Target: tRNA pseudouridine synthase C

Target sequence: MLEILYQDEWLVAVNKPSGWLVHRSWLDRDEKVVVMQTVRDQIGQHVFTAHRLDRPTSGVLLMGLSSEAGRLLAQQFEQHQIQKRYHAIVRGWLMEEAVLDYPLVEELDKIADKFAREDKGPQPAVTHYRGLATVEMPVATGRYPTTRYGLVELEPKTGRKHQLRRHLAHLRHPIIGDSKHGDLRQNRSGAEHFGLQRLMLHASQLSLTHPFTGEPLTIHAGLDDTWMQALSQFGWRGLLPENERVEFSAPSGQDGEISS

Starting nanobody: QVQLQESGGGLVQAGGSLRLSCTTSGRIDELWMMSWFRQAPGEEREFVGAILLINDKAYYADSVKGRFTISRDNAKNTFYLQMNSLKTEDTAVYYCAAKNRVRLRGEPETPYYWGQGTQVTVSS

A model of the two together, with the target as the first chain:
């Protein structure tokens, strides 16, 4: 059962869990955990795609309740009229605020396509990023005596496949838990010591002009238990006030008292 | 703003045990992590272990893992280092250290607060 973040007569938004497919393709035809089908069954009507999130990415997924609504939303995404904000936990300390303008080569999605044509070179890709906080944990990783992470705010201005994951890897600050573009040793350490067993990338907020009413619409997605545990153990609670669950308590729950 | 005082050091035979205490006072409500370090003569200061105050999860250097345990007594504002199966290589001055919040955007990195240290000597 999916969390509904917003619903009116034209639109619906859900908080997509990490690991769920947005839309089933013929390659994924045996998959049982699909957002589009689950939302349809949950609200009793068809839903229509407007954009996608990677399978391991969590956060705001916005859909139309008619084919026209889906099309209008998709046009807004294609025309870069929707402001997107993500949060990530990355390897190392990234505290800068900057714009990364670094073109990306498109990855083919189809297996049977022997298309090796170079009719597309690198495509424009722009990400604004801003470091929010860092931490140094007293856990050795490889030959380093400690582990360093950063909490980063990301605003992609284009929508290329895996853009944020590829851009952060290019900066030498890959997102923790990224099995394709990340650092395998850091991923194993994060999972083992800090419970970071998913891609630590979350689509926190969408802001748009409602395509039917013309009113501004901002949708926030709350953080899952893995994210809340990370914020707690790294001393980062309070930094994401629109996305944190105020009532969350860490699993080992000592409020400053020593277990004897 | 935070004062730390170690106690419990001394002379002990190899294979023995010793418990160090670190009493904290002052503005302790923002502390994030308590740590133990040690320094042998002629050596650099070495990390021994730490405990996070949010959840009491402890971390240890490989050289002491399985032999040393960090705990705390919130009612007494005291942290402990229980040292078992002591070796002559554990001979050092042991320091308690505290750190408040992690580095945030727009803020300088906060330093560790340090105690004065307590001598531990392990004889053969």
């Amino acid at each position: 059962m999916l969390e509904i973040l917003y619903q009116d007569e034209w639109l619906v938004a859900v908080n997509k869990p990490s690991g769920w497919l947005v839309h089933r393709s013929w390659l994924d035809r045996d998959e049982k955990v699909v957002v589009m089908q689950t939302v349809r069954d949950q609200i009793g009507q068809h839903v229509f795609t407007a954009h996608r999130l990677d399978r391991p990415t969590s956060g705001v997924l916005l859909m139309g309740l008619s084919s026209e609504a889906g099309r209008l939303l998709a046009q807004q995404f294609e025309q870069h009229q929707i402001q997107k904000r993500y949060h990530a936990i990355v390897r190392g300390w990234l505290m800068e605020e900057a714009v990364l303008d670094y073109p990306l080569v498109e990855e083919l999605d189809k297996i049977a396509d022997k298309f090796a044509r170079e009719d597309k070179g690198p495509q424009p890709a722009v990400t604004h990023y801003r470091g929010l906080a860092t931490v140094e944990m007293p856990v050795a990783t490889g030959r380093y005596p400690t582990t360093r992470y950063g909490l980063v705010e990301l605003e992609p201005k284009t929508g290329r496949k895996h853009q944020l994951r590829r851009h952060l890897a290019h900066l030498r600050h890959p997102i923790i838990g990224d099995s394709k573009h990340g650092d395998l040793r850091q991923n194993r350490s994060g999972a083992e010591h800090f419970g970071l067993q998913r891609l630590m990338l979350h689509a926190s907020q969408l802001s748009l002009t409602h395509p039917f009413t013309g009113e501004p619409l901002t949708i926030h997605a709350g953080l899952d238990d893995t994210w809340m545990q990370a914020l707690s153990q790294f001393g980062w609670r309070g930094l994401l006030p629109e996305n944190e669950r105020v009532e969350f308590s860490a699993p080992s729950g000592q409020d400053g008292e020593i277990s004897s | 703003q935070v004062q730390l005082q170690e106690s419990g050091g001394g002379l002990v035979q190899a294979g023995g045990s010793l418990r160090l205490s670190c009493t904290t006072s002052g503005r302790i409500d923002e502390l994030w992590m308590m740590s133990w370090f040690r320094q042998a003569p002629g050596e650099e200061r070495e990390f021994v272990g730490a405990i996070l105050l949010i959840n009491d999860k402890a971390y240890y250097a490989d050289s002491v893992k399985g032999r040393f345990t960090i705990s705390r007594d919130n009612a007494k504002n005291t942290f402990y280092l229980q040292m078992n199966s002591l070796k002559t290589e554990d001979t050092a001055v042991y320091y308690c250290a505290a750190k408040n919040r992690v580095r945030l955007r727009g803020e300088p990195e906060t330093p560790y607060y340090w105690g004065q240290g307590t001598q531990v000597t392990v004889s053969s």

None of these binders was made or tested; all structures and binding effects are computed predictions.

## Candidate 1

Ile54→Leu + Tyr59→Lys changed the binder's CDR2 loop. Ile54 had rested against target Ser232, and Tyr59 against target Met137, Pro138, Val139 and Phe194. With these changes applied, binding was expected to weaken. No reliable pose emerged, but trading an aromatic ring for a charged chain plausibly left that hydrophobic patch poorly covered. The starting design remained the current lead.

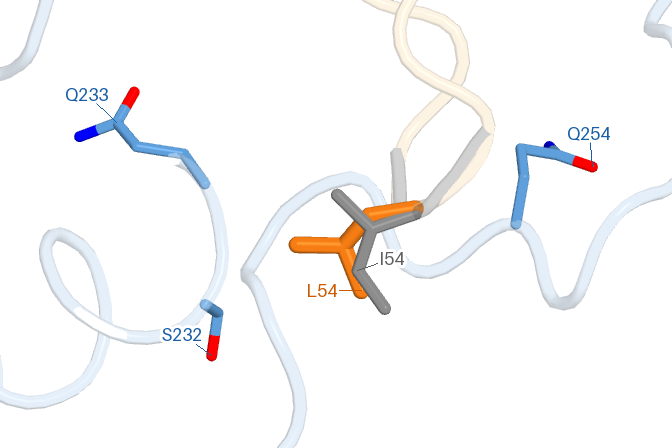
Ile54→Leu laid onto the earlier pose near target Ser232, Gln233 and Gln254, with the old side chain gray, the new one orange and target residues blue. The close-ups each come from a single predicted structure, whose polar contacts are dashed; only those that persist from model to model count as bonds in the text.

## Candidate 2

Ala50→Val + Arg105→Asn spanned CDR2 and CDR3. Ala50 had touched target Pro138. Arg105 had hydrogen-bonded to the target backbone at Met95, Gly131 and Leu132, formed a salt bridge with Glu97, and lain against Leu132 and the like-charged Arg130. This variant of the current lead was predicted to be a far weaker binder and was dropped. Its placement was uncertain; crowding at position 50 or lost arginine contacts could have contributed.

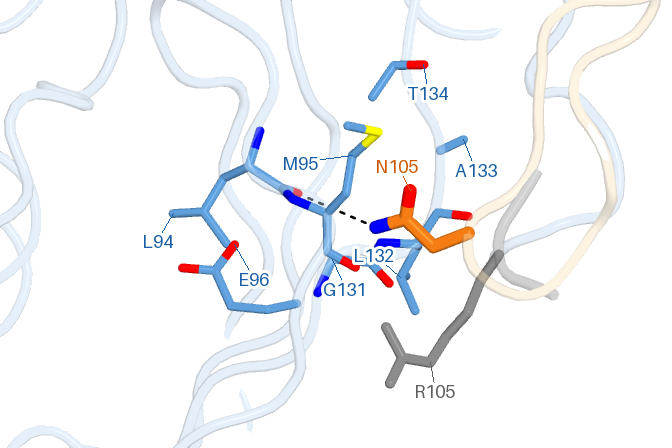
Arg105→Asn near target Met95, Gly131 and Leu132.

## Candidate 3

Asp56→Tyr + Arg105→Gln replaced the same arginine along with a CDR2 aspartate that only grazed target Ile258. With both installed, the binder was modelled as far inferior and was set aside. No dependable contacts could be read. Glutamine can hydrogen-bond but lacks arginine's reach and charge, which may have mattered in this background.

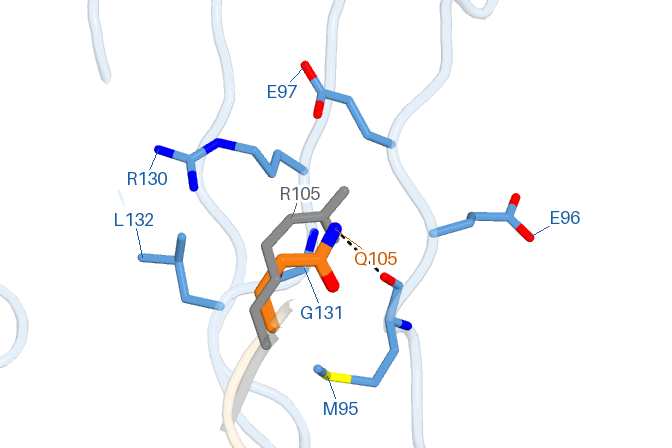
Arg105→Gln near target Met95, Glu97 and Arg130.

## Candidate 4

Leu52→Tyr + Arg105→Tyr put rings where the binder had met target Met137 and Leu132, respectively. Modelling suggested a large loss of affinity, and the current lead stood. The binding geometry was unresolved, though either bulky ring might have fitted poorly.

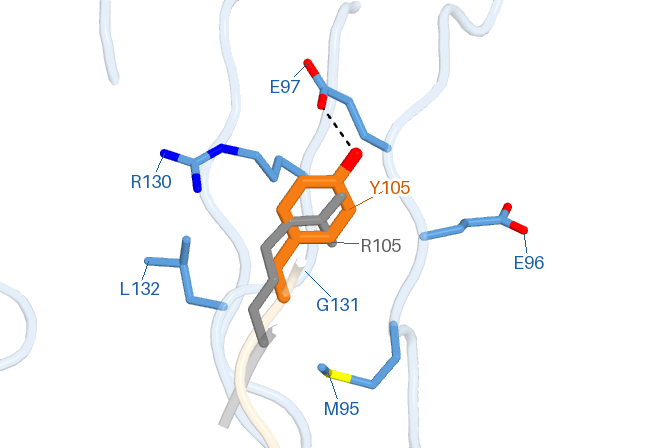
Arg105→Tyr beside target Glu97, Arg130 and Leu132.

## Candidate 5

Arg103→Trp + Arg105→Phe made two CDR3 arginines aromatic. Arg103 had leaned on target Met95 and shared a backbone hydrogen bond with target Thr134. The predicted effect on binding was unfavorable, and neither change was kept. With no trustworthy structure, lost charge could not be separated from added bulk.

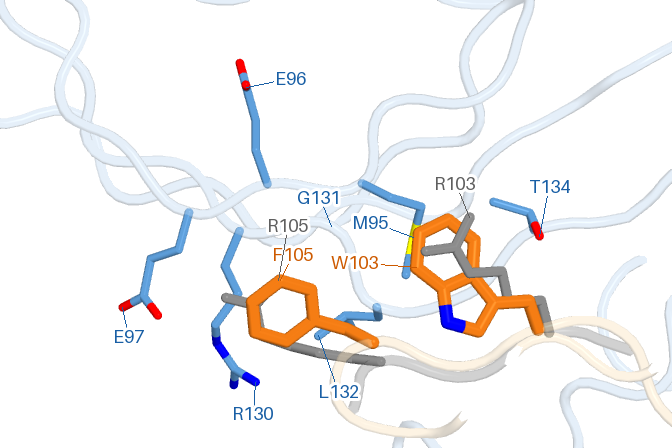
Arg103→Trp + Arg105→Phe near target Met95, Leu132 and Thr134.

## Candidate 6

Leu53→Ile + Arg105→Gly altered a CDR2 residue with no lasting target contact and removed the side chain that reached target Glu97. In short, much worse binding was predicted, and the pair was discarded. The model settled on no clear pose. Glycine may have loosened CDR3 while supplying nothing in place of the arginine.

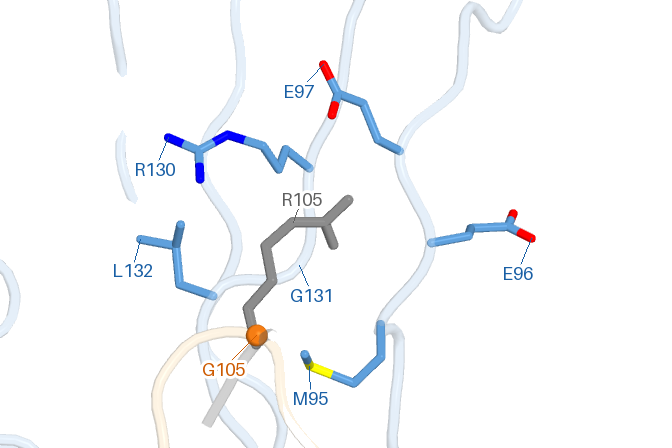
Arg105→Gly near target Glu97, Gly131 and Leu132.

## Candidate 7

Arg103→Ile + Arg105→Ser placed a branched hydrophobe where the binder had touched target Met95 and a small polar residue where it had touched target Arg130 and Leu132. Once these were applied, binding was expected to weaken sharply, so the starting design stayed. No reliable contacts were available to explain the loss or assign it to either change.

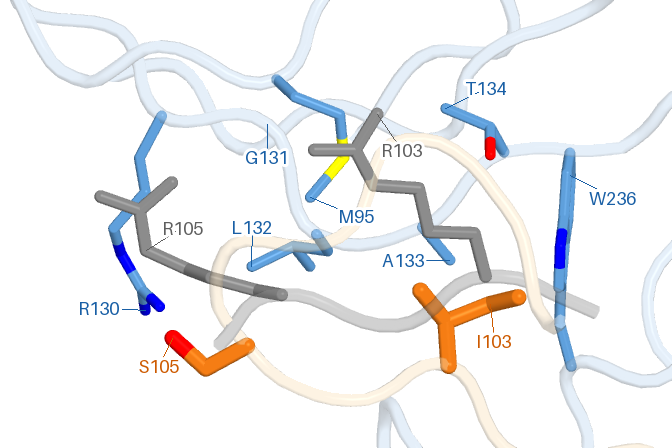
Arg103→Ile + Arg105→Ser beside target Met95, Leu132 and Thr134.

## Candidate 8

Arg103→Leu + Leu104→Ile changed neighbors in CDR3, the first contacting target Met95 and Thr134, the second target Leu239. The variant was predicted to be a stronger binder and became the current lead.

Both new residues kept their predecessors' contacts. Binder Val102 gained packing against target Thr134, while binder Arg105 lost its salt bridge to target Glu97. The loop may have settled better along the target strand, though neither change could be credited alone.

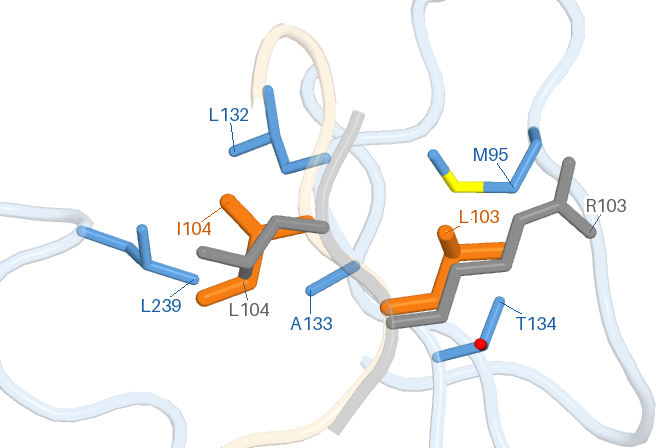
Arg103→Leu + Leu104→Ile near target Met95, Thr134 and Leu239.

## Candidate 9

Leu31→Asn + Arg105→Ser paired a CDR1 position lacking stable contact with the arginine that still engaged target Met95, Arg130, Gly131 and Leu132. With these installed, the binder was modelled as far superior and took over as the current lead.

Asn31 just brushed target Gly235, and Ser105 kept the packing and backbone bond with target Leu132. The binder repositioned: its Ala50 and Leu52 gained contact with target Pro138, and its Arg101 gained a backbone bond with target Glu136, while its Trp32 left target Val135, Met137 and Gln233. The new seating, perhaps with less repulsion from target Arg130, may explain the gain. Because the same serine appeared in candidate 7, its value probably depended on the accompanying residues.

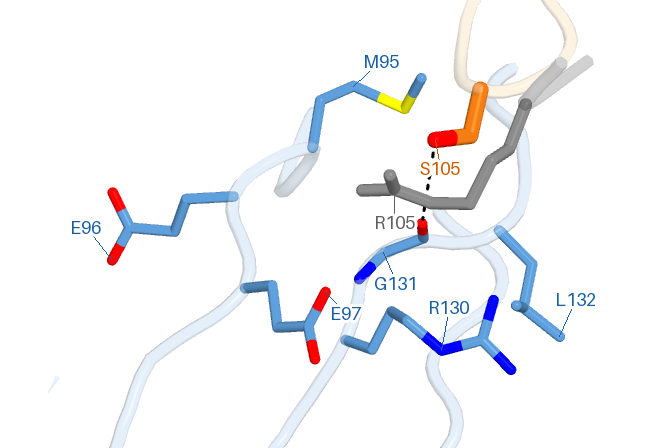
Arg105→Ser near target Arg130, Gly131 and Leu132.

## Candidate 10

Asp56→Gly + Arg101→Ile replaced an aspartate with no consistent contact and a CDR3 arginine. Besides its backbone bond to target Glu136, Arg101 had lain against target Met137 and hydrogen-bonded to the backbone of target Gln233. Modelling suggested that the binder lost affinity, and the current lead was retained.

Ile101 kept the Glu136 bond and met target Val135, but lost Met137 and Gln233. Gly56 skimmed target Gly253, Asp255 and Gly256, and binder Ile54 and Ser71 picked up target Gln233 and Ile258, respectively. These additions apparently did not replace the arginine's long, polar-tipped reach.

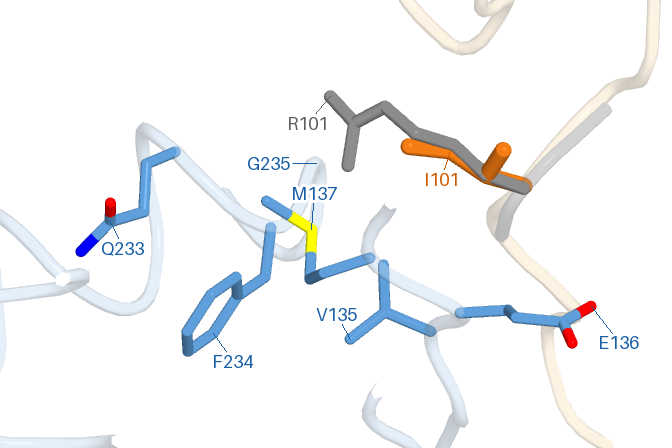
Arg101→Ile near target Val135, Met137 and Gln233.

## Candidate 11

Tyr59→Thr + Arg101→Asn shortened both that arginine and the tyrosine covering target Pro138 and Val139. The computed effect on binding was strongly unfavorable, and the pair was dropped. In an altered pose, Thr59 hardly reached those residues, and Asn101 bonded only to the backbone of target Glu136. Both side chains were probably too short to preserve the packing.

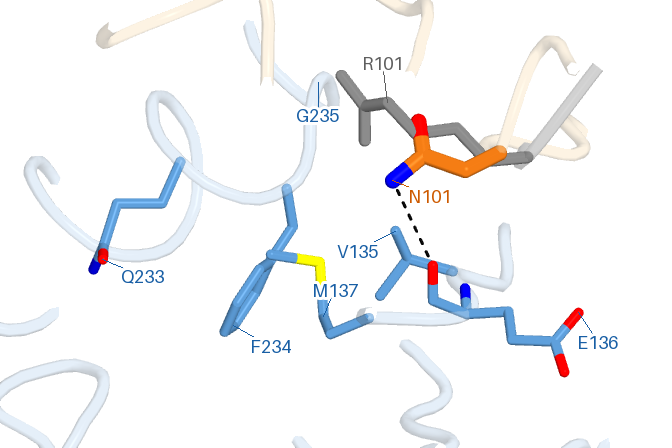
Arg101→Asn near target Glu136, Met137 and Gln233.

## Candidate 12

Leu52→Pro + Arg101→Gly changed the leucine lying on target Met137 and Pro138 and removed the side chain reaching target Gln233. The verdict was much worse predicted binding, leaving the current lead in place. Although the binder moved, Pro52 kept both partners and Gly101 kept its backbone bond to target Glu136. Losing the arginine side chain was again a plausible cause, though proline could also have strained CDR2.

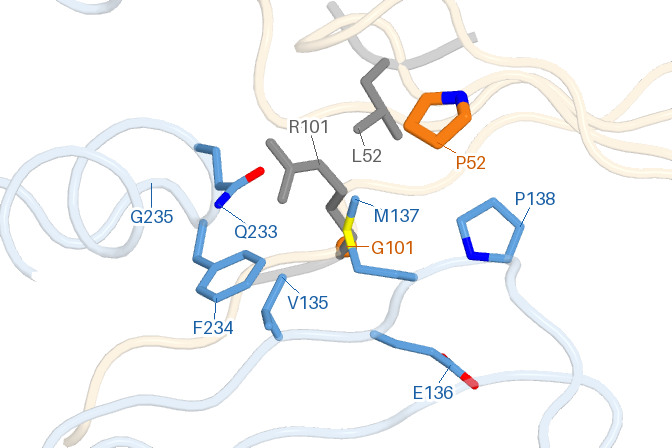
Leu52→Pro + Arg101→Gly near target Met137, Pro138 and Gln233.

## Candidate 13

Leu103→Arg + Ser105→Pro restored the original residue beside target Met95 and Thr134 and replaced the serine bonded to target Leu132. With these applied, binding was expected to strengthen, and this candidate became the current lead.

Arg103 kept the leucine's contacts. Pro105 gave up the backbone bond but nestled against target Met95 and Leu132, and binder Lys99 gained contact with target Glu136. Proline's nonpolar ring and rigidity may have outweighed the lost bond, although its effect was not isolated.

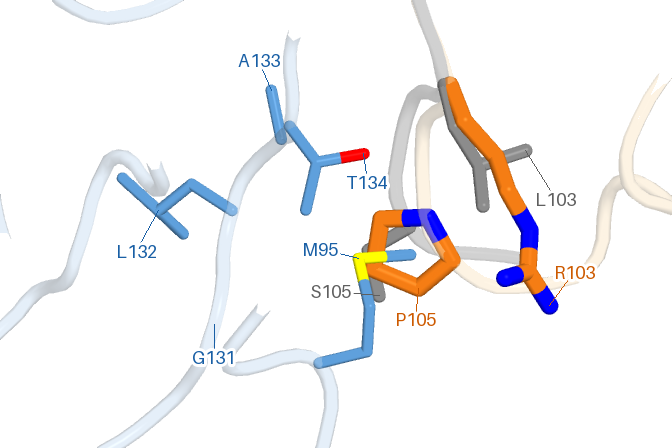
Leu103→Arg + Ser105→Pro near target Met95, Leu132 and Thr134.

## Candidate 14

Asn55→Ser + Arg103→Pro changed two binder residues that made backbone hydrogen bonds, to target Gly253 and Thr134, respectively. With both installed, the binder was predicted to be far inferior and was not kept. No credible pose was found. Proline lacks a backbone amide hydrogen and may have disrupted the pairing with Thr134 that both arginine and leucine had supported.

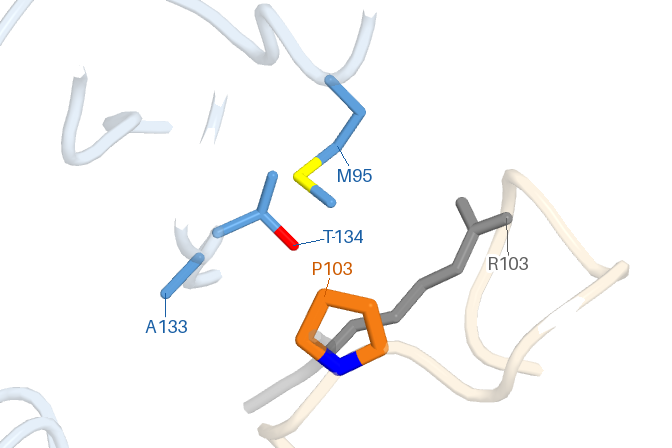
Arg103→Pro near target Met95, Ala133 and Thr134.

## Candidate 15

Trp32→Tyr + Arg101→Pro replaced a CDR1 tryptophan that no longer held a steady contact and the arginine touching target Val135, Glu136, Met137 and Gln233. Modelling suggested reduced affinity, so the current lead stood.

Tyr32 also made no lasting contact. Pro101 kept Val135 and the Glu136 backbone bond but lost Met137 and Gln233. As the pose changed, binder Leu52 lost its packing against target Pro138, as did binder Lys99 against target Glu136. The arginine side chain had probably helped hold the binder's orientation.

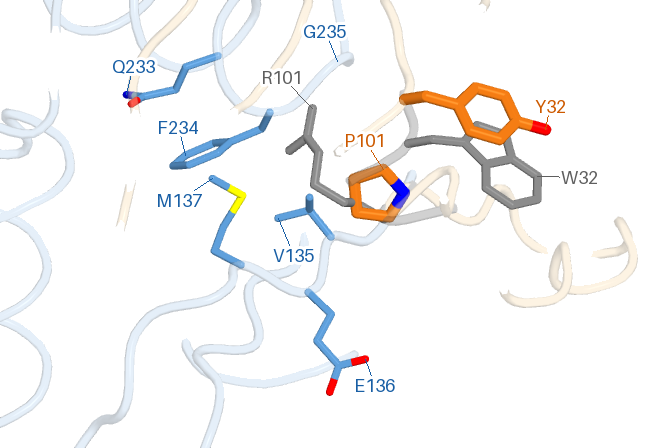
Trp32→Tyr + Arg101→Pro with target Val135, Glu136, Met137 and Gln233.

## The final design and what the target favored

The best design was candidate 13, predicted to bind far better than the start, with a confidently modelled interface. Its net changes were Leu31→Asn + Leu104→Ile + Arg105→Pro.

Final sequence: QVQLQESGGGLVQAGGSLRLSCTTSGRIDENWMMSWFRQAPGEEREFVGAILLINDKAYYADSVKGRFTISRDNAKNTFYLQMNSLKTEDTAVYYCAAKNRVRIPGEPETPYYWGQGTQVTVSS

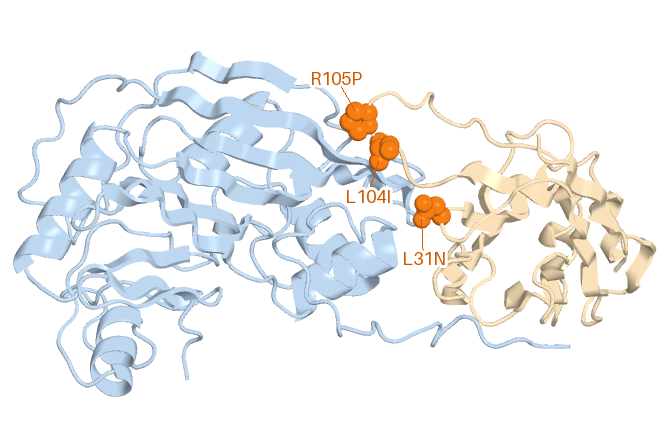
The final complex, with the target pale blue, the binder pale orange and side chains differing from the start as orange spheres.

The predictions favored a CDR3 lying along the target's Leu132–Met137 stretch, with binder positions 101 and 103 making backbone bonds to target Glu136 and Thr134. Arginine was preferred at 101, where it also reached target Met137 and Gln233. Position 103 accepted arginine or leucine against target Met95. In the final design, binder Ile104 covered target Ala133, and binder Lys99 formed a salt bridge with target Glu136. Compact serine or proline suited position 105 alongside Asn31 and Ile104, although every candidate replacing Arg105 in the starting background fared worse.

The predictions also favored hydrophobic cover for target Pro138 from binder Met33, Phe47, Ala50, Leu52 and Tyr59, with that tyrosine extending to target Val139 and Phe194. They disfavored candidates that replaced Arg101, removed the ring at 59, enlarged 50 or 52, or put proline at 103. Since all changes came in pairs, each single-position preference remains an inference.